Fitting an antibody to a bacterial oxidoreductase

The surface this antibody covers is mostly helical, with tyrosines and leucines lying among positively charged arginines. It belongs to an oxidoreductase from Betaproteobacteria, and the sequence shown may be just one domain of it. Every structure and outcome here is computed, and none has been measured in an experiment.

Target sequence: MNNVPSLKVIDGRAAQDPDQPGVLKLPNDADPMTLAGGLAGVERIELQFPHFTDGRAYSQAYLLRRRLRFTGDLRATGDVQIDQLLQMARTGFSSAVLNDGLDPAEAAQHLEQFSGFYQRDLTGA

Starting antibody Fv: VH: QVQLVQSGAEVKKPGASVKVSCKGSGYTFTDSIIHWVRQAPGQRLEWIGEILVVVGITRYNQKFKGRVTLTVDISASTAYMELSSLRSEDTAVYYCARESIFSQKDWIWGQGTLVTVSS VL: DVVMTQSPLSLPVTPGEPASISCRSSQSLDEDGGPTNLNWYLQKPGQSPQLLIYGVSNRASGVPDRFSGSGSGTDFTLKISRVEAEDVGVYYCMQLSVDLSTFGQGTKVEIK

Folding the sequences together gives this model.
Amino acid sequence: MNNVPSLKVIDGRAAQDPDQPGVLKLPNDADPMTLAGGLAGVERIELQFPHFTDGRAYSQAYLLRRRLRFTGDLRATGDVQIDQLLQMARTGFSSAVLNDGLDPAEAAQHLEQFSGFYQRDLTGA
Amino acid sequence: QVQLVQSGAEVKKPGASVKVSCKGSGYTFTDSIIHWVRQAPGQRLEWIGEILVVVGITRYNQKFKGRVTLTVDISASTAYMELSSLRSEDTAVYYCARESIFSQKDWIWGQGTLVTVSS
Amino acid sequence: DVVMTQSPLSLPVTPGEPASISCRSSQSLDEDGGPTNLNWYLQKPGQSPQLLIYGVSNRASGVPDRFSGSGSGTDFTLKISRVEAEDVGVYYCMQLSVDLSTFGQGTKVEIK
Repeated sequence: MNNVPSLKVIDGRAAQDPDQPGVLKLPNDADPMTLAGGLAGVERIELQFPHFTDGRAYSQAYLLRRRLRFTGDLRATGDVQIDQLLQMARTGFSSAVLNDGLDPAEAAQHLEQFSGFYQRDLTGA
Repeated sequence: QVQLVQSGAEVKKPGASVKVSCKGSGYTFTDSIIHWVRQAPGQRLEWIGEILVVVGITRYNQKFKGRVTLTVDISASTAYMELSSLRSEDTAVYYCARESIFSQKDWIWGQGTLVTVSS
Repeated sequence: DVVMTQSPLSLPVTPGEPASISCRSSQSLDEDGGPTNLNWYLQKPGQSPQLLIYGVSNRASGVPDRFSGSGSGTDFTLKISRVEAEDVGVYYCMQLSVDLSTFGQGTKVEIK
């Protein structure tokens, strides 16, 4: 129960507009190692979970943090379930957008049960 | 204190397999990449592979691909390296090393496990 | 495969004098424009390796400030501003920026 990073949980109904400066949306089948020179000025990378059982976004997050050393916001999007949030935080995600209808308060309780750290961002930042 | 404790020395015949364990303490095991590195007598360090503990994602040196398997037991805070079809040139000290996903200053190495392959 | 080539392979030093170790990669380690994952390790006689420098130039915990790293592209350098007797051992560079991680051959530093 030591250096677990914070994960900002974003209400799915508060998700931001799609075309924002400094935001890169990476397709689930894209190899992040091909982003030569493309990360300068990028403030947030959004990775997609087309299904909650799809592991590719975890691999993408791993490569972005570990090999490309991306320090900006790494955000989970798509089929994001509450019981995945701890694994996302430990893999290197810094924020996650919940599926529509999921309650951010329940997410907070779930994360507290398993980690002792939780951060909720209602502004979607 | 943070430490990695490896299983003891092993003597194997060519064609056999070996499984080396690496038990961690003093840190959050799931916040880890575990590297495996070997050193034959008088030789340089050689990277074997790594495993992202939280999801079990592995990467292997192609020299060992097909012969090496990296696994973890999260409940036991233990990583394993299994090397099959052993040859005499696999005689080496095998190290595990823990790298924190979140603190790059925290590389901790195990004490090493001597594996001797002899007929 | 990325080949890491160290120079020199053997480095006799006089205590109190500076030392410099070169590490060259067969391909650029910063082609993607991101940070370069190039580390330096010291293996003292009879011991496991220990991290000295991570990410080209960042000292690991507990590493004295006489150790410094620099470089980019294919050329990287570890410098010891004033060698001490405890600095003897084999120094390795390691790259982790490309798909397979690889070590250099090592540079043996010893007191002459």

Binder residues are marked heavy or light, and unmarked residues belong to the target. Numbering runs sequentially along each chain and follows no antibody scheme.

Would dropping the heavy E50Y and heavy L52Y mutant mean missing a better binder? No, its binding is predicted to decline from that of the starting design. In CDR-H2, heavy E50 hydrogen-bonds to target Y62 and forms a salt bridge with R67, while heavy L52 rests against Y62. The tyrosines remove a charge and may crowd this site, but the mutant cannot be placed reliably, and either mutation could be responsible.

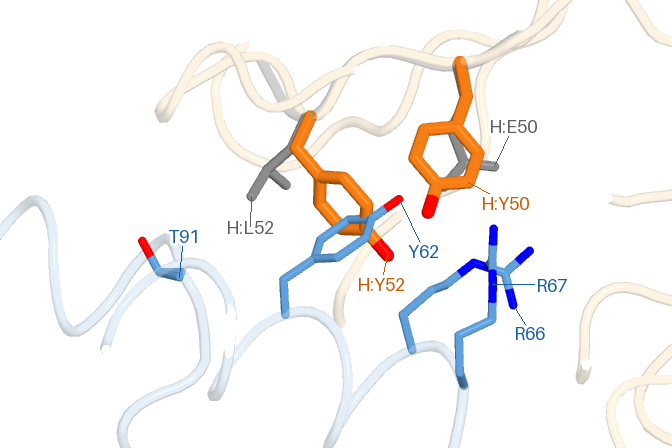
Heavy E50Y and heavy L52Y are laid onto the earlier pose near Y62 and R67, with old side chains gray, new ones orange and target residues blue. Throughout, dashed lines are the polar contacts of just the one model drawn; the text goes by what most predictions agree on, which may be fewer bonds.

How do light D32G and light T36I change affinity for the target? They probably lower it. In CDR-L1, light D32 lies against A36 and L68 and shares a backbone hydrogen bond with G37, whereas light T36 has no lasting contact. No dependable pose emerges for the mutant, so the loss cannot be assigned to either position.

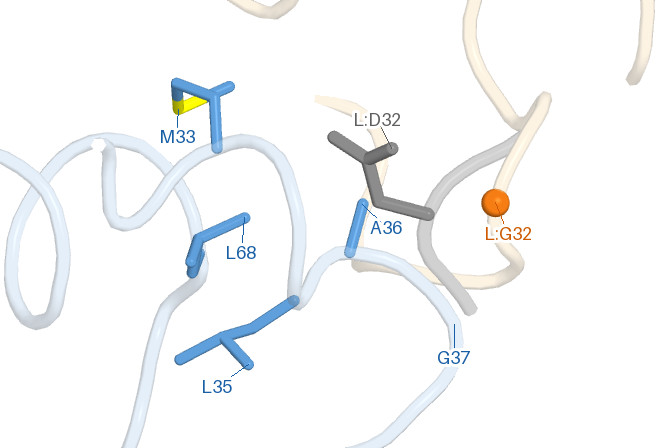
Light D32G is shown beside target A36, G37 and L68.

True or false: the heavy I101M mutant would outperform the best design so far. False, the two are predicted to roughly tie. Heavy I101 in CDR-H3 only grazes R90 and T91. The methionine settles against Y58 and Y62, but with the antibody in a different pose. That arrangement brings no clear gain, and the starting design stays.

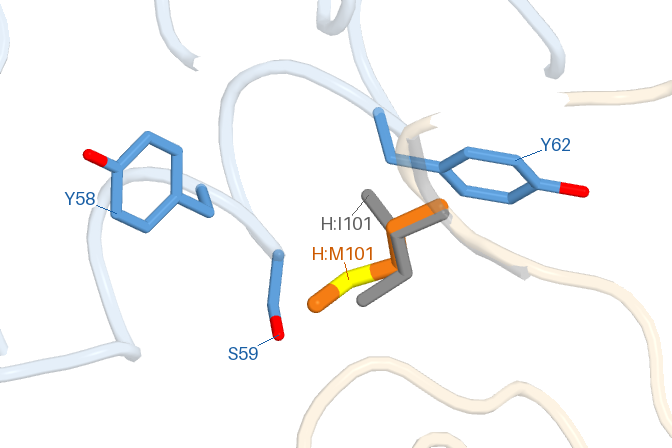
Heavy I101M is shown near Y58, S59 and Y62, with the old binder laid onto the new pose.

Would heavy E99Y with heavy I101W hurt the binder's grip? Yes, the pair is expected to weaken binding. Heavy E99 in CDR-H3 lies against R66 and forms a salt bridge with it, which tyrosine cannot do. Tryptophan adds considerable bulk where heavy I101 makes only glancing contact. Lost charge and crowding are both plausible causes, though the mutant's placement is uncertain.

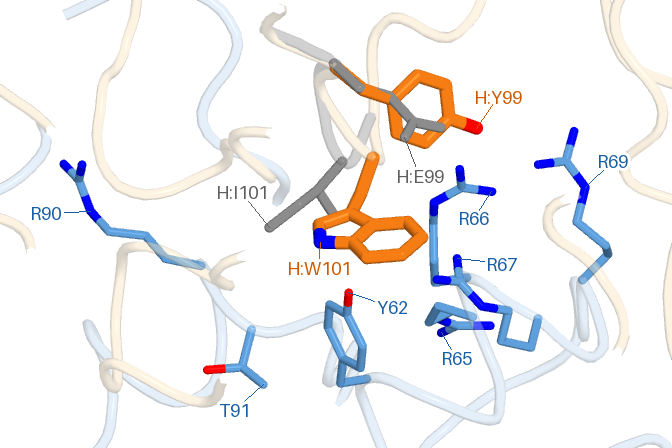
Heavy E99Y and heavy I101W are laid onto the earlier pose near Y62, R66, R90 and T91.

If we set aside the light G33L and light N37W mutant, would we miss an improvement? No, predicted binding falls. Light G33 just brushes target G37, but light N37, also in CDR-L1, hydrogen-bonds to the backbone of R66 and R67 and both bonds to and lies against R69. Tryptophan is unlikely to reproduce that small amide's network. Without a trustworthy pose or separate mutants, this remains an inference.

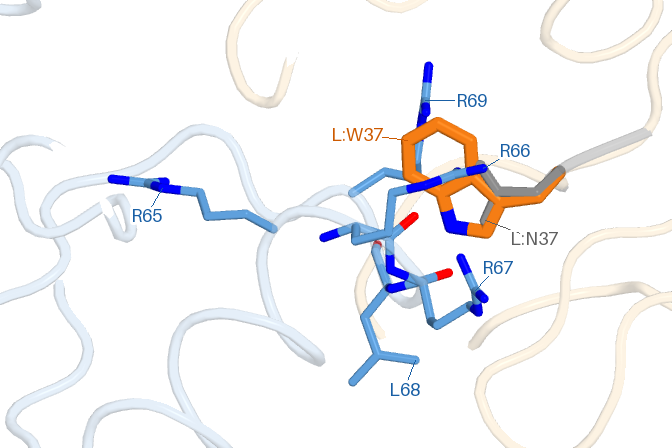
Light N37W is laid onto the earlier pose beside R66, R67 and R69.

What do heavy I33Q and heavy F102L do to affinity? They are predicted to lower it. Heavy I33 in CDR-H1 sits against Y62 and R66, and heavy F102 in CDR-H3 against P5 and R90. One mutation makes a nonpolar contact polar, and the other removes an aromatic ring. Either might loosen the packing, but there is no reliable structure to show it.

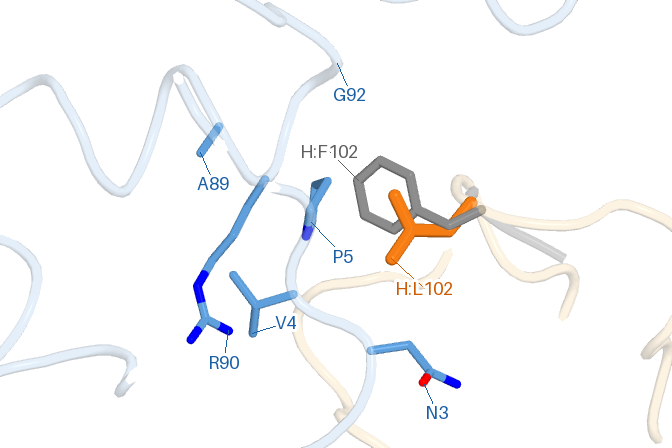
Heavy F102L is laid onto the earlier pose near P5 and R90.

True or false: the heavy S103D mutant would bind better than the best design so far. False, it is predicted to underperform. Heavy S103 in CDR-H3 has no consistent target contact and the mutant has no settled pose, so contacts do not explain the result. Adding negative charge is apparently not enough, even against an arginine-rich surface.

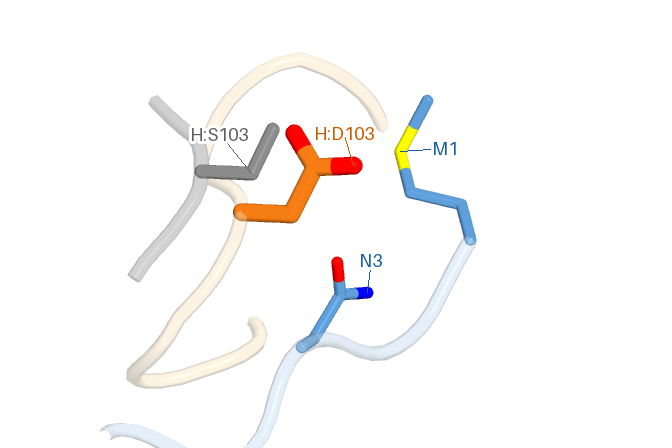
Heavy S103D is shown with target M1 and N3.

Would heavy T30I with light D32G loosen the antibody's hold? No, the pair improves predicted binding and is carried forward. In CDR-H1, heavy T30 hydrogen-bonds to R90, and the isoleucine packs against that arginine instead, plausibly using its hydrocarbon stem. Light G32 gives up the aspartate's packing and backbone bond and only skims L39 and L68.

The pose also shifts. Heavy L52 gains contact with T91 and heavy I57 with Y62, heavy F102 trades R90 for N3, and light P35 leaves R69. Light D32G has now appeared in both a losing and a winning pair, so its own contribution is unresolved.

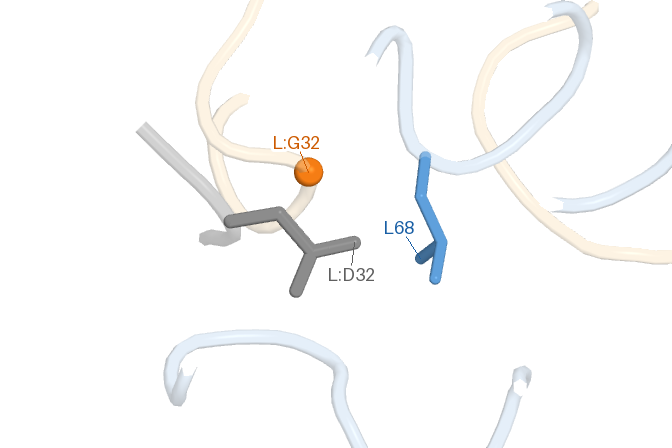
Light D32G is shown beside L68, with the old binder laid onto the new pose.

Would leaving out the heavy Q104D and light E31Y mutant cost us a better binder? Yes, it is predicted to bind better, and both mutations are kept. In the best design so far, heavy Q104 in CDR-H3 scarcely reaches R66 and R69, whereas the aspartate forms salt bridges with both. In CDR-L1, light E31 shares a backbone hydrogen bond with G37, while the tyrosine lies against A36 and L68.

Elsewhere, heavy E99 gains a salt bridge with R67 and heavy V55 meets T91, although heavy R59 comes near the like charge of R67. Heavy I57 loses Y62, heavy F102 loses N3, and light V98 loses its backbone bond to R67. Better charge pairing and nonpolar packing could both contribute to the gain.

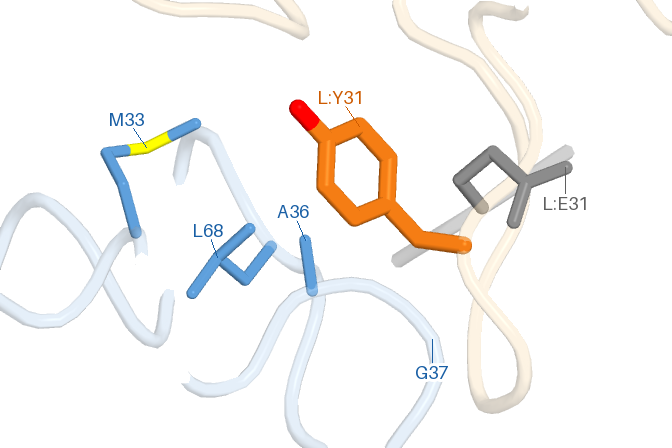
Light E31Y is shown with M33, A36, G37 and L68.

How does heavy I101M change affinity in this background? It probably raises it, and the mutation is carried forward. Heavy I101 makes only faint contact with R66 and R90, but the methionine nestles against Y62, R66 and T91. Its longer, flexible side chain seems to fill space that the branched isoleucine misses. The same mutation tied earlier, in a different pose, so its value appears to depend on the surrounding interface.

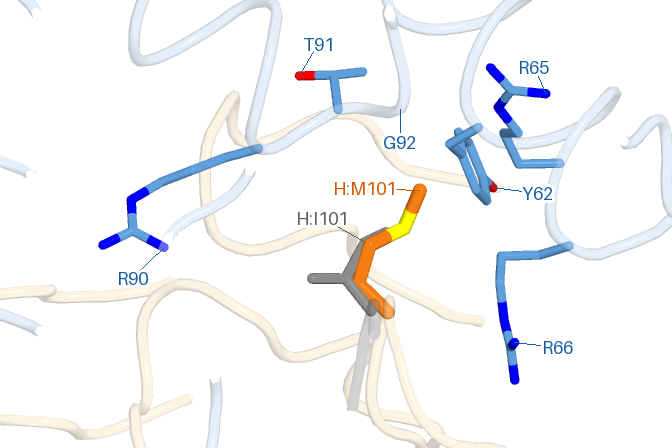
Heavy I101M is shown among Y62, R66, R90 and T91.

True or false: heavy D31I with heavy V54N would beat the best design so far. False, predicted binding is far worse. Heavy D31 in CDR-H1 forms a salt bridge with R90, and heavy V54 in CDR-H2 presses against Q87 and R90. The mutant finds no convincing pose, perhaps because R90 loses a charge partner and a nonpolar neighbour at once.

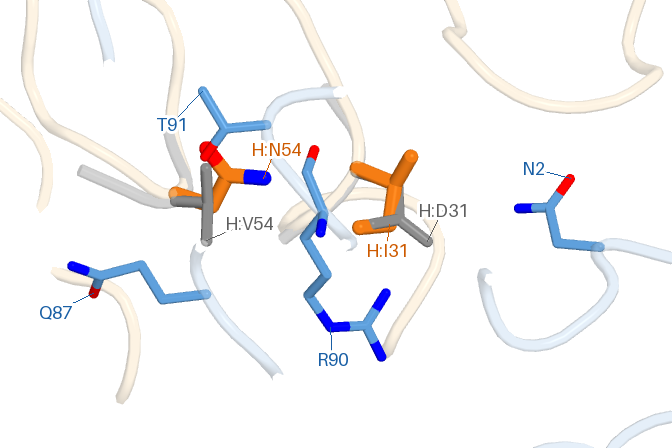
Heavy D31I and heavy V54N are laid onto the earlier pose near Q87, R90 and T91.

Would heavy M101N hurt the grip on the target? Yes, it weakens modelled binding, so the methionine stays. Heavy N101 hydrogen-bonds through its backbone to R66 and also bonds to the backbone of R90, but the packing against Y62, R66 and T91 is gone. Polar groups must shed water to enter an interface, and here the new bonds seem not to repay that cost and the lost packing.

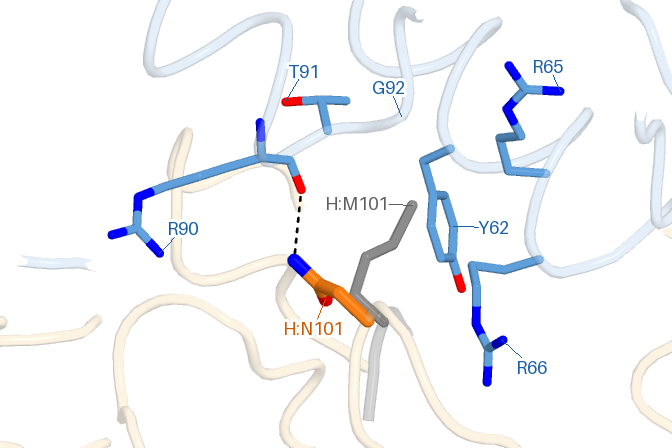
Heavy M101N is shown among Y62, R66, R90 and T91.

Would dropping heavy R98K mean passing over a better binder? No, it is predicted to bind about the same, and the arginine is retained. Neither side chain keeps in touch with the target from this position at the base of CDR-H3. The swap also preserves the positive charge, which fits the tie.

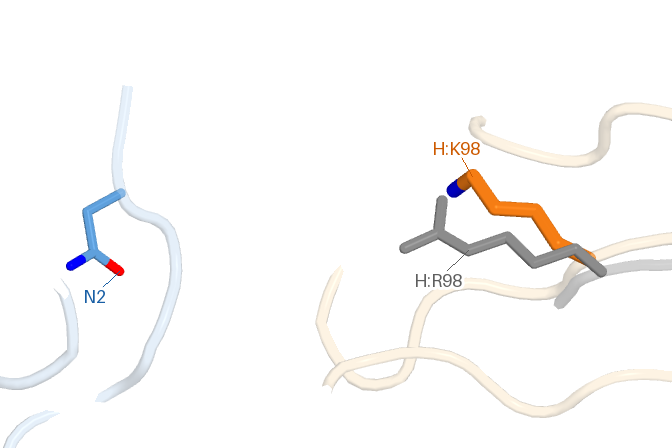
Heavy R98K is shown with target N2.

How do heavy E50I and light S97Q affect affinity? They are predicted to lower it sharply. Isoleucine cannot supply heavy E50's hydrogen bond to Y62 or its salt bridge with R67, while light S97 in CDR-L3 has only marginal contact with M33 and R67. The mutant's pose is unreliable. Both mutants that replace heavy E50 fare worse, which suggests that the glutamate matters, although each carries a second mutation.

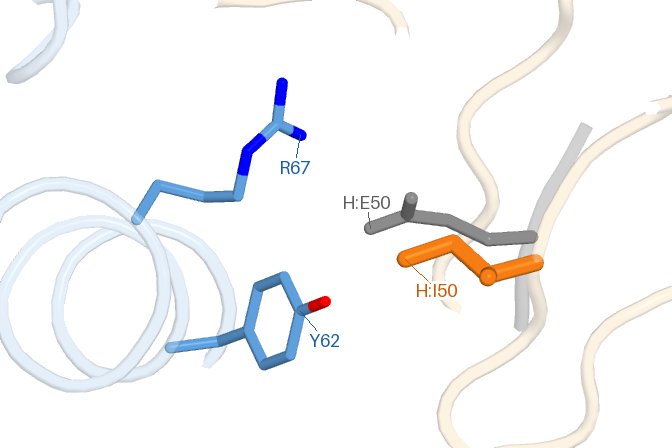
Heavy E50I is shown beside Y62 and R67.

The best design overall carries heavy T30I, heavy I101M, heavy Q104D, light E31Y and light D32G. It is predicted to bind far better than the start, with a confidently modelled interface.

Final sequence: VH: QVQLVQSGAEVKKPGASVKVSCKGSGYTFIDSIIHWVRQAPGQRLEWIGEILVVVGITRYNQKFKGRVTLTVDISASTAYMELSSLRSEDTAVYYCARESMFSDKDWIWGQGTLVTVSS VL: DVVMTQSPLSLPVTPGEPASISCRSSQSLDYGGGPTNLNWYLQKPGQSPQLLIYGVSNRASGVPDRFSGSGSGTDFTLKISRVEAEDVGVYYCMQLSVDLSTFGQGTKVEIK

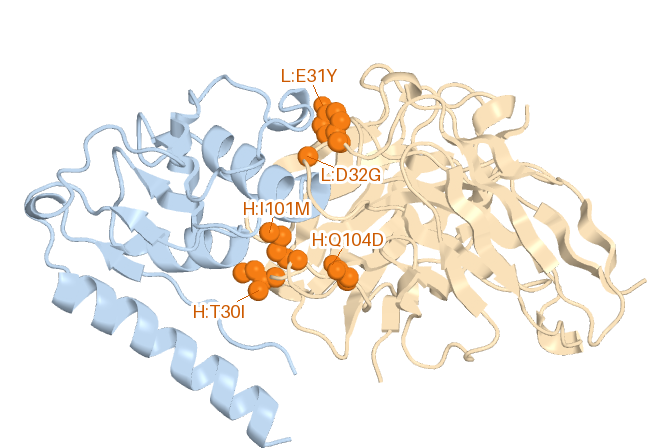
The final complex is shown with the target pale blue, the binder pale orange and the side chains that differ from the start as orange spheres.

Against this target, the predictions favor acidic side chains placed where they can pair with arginines: heavy D31 with R90, heavy E50 with R67, heavy E99 with R66 and R67, and heavy D104 with R66 and R69. Around those charges they favor nonpolar packing. Heavy I33, heavy L52 and heavy M101 gather around Y62, heavy V55 and heavy I57 cover Y58, and heavy I30, heavy V54 and heavy F102 lie against R90. The methionine is the only gain traced to a single mutation, and it helps only in the later background.

On the light chain, the favored design has an aromatic ring at light Y31, against M33 and L68, and a small amide at light N37, bonded to the backbone of R66 and R67. The predictions argue against making heavy M101 a short polar residue or adding an acid at heavy S103. With less certainty, because those mutations came in pairs, they also argue against removing the salt-bridging acids, putting a bulky ring at light N37, or making the other packing residues smaller or more polar.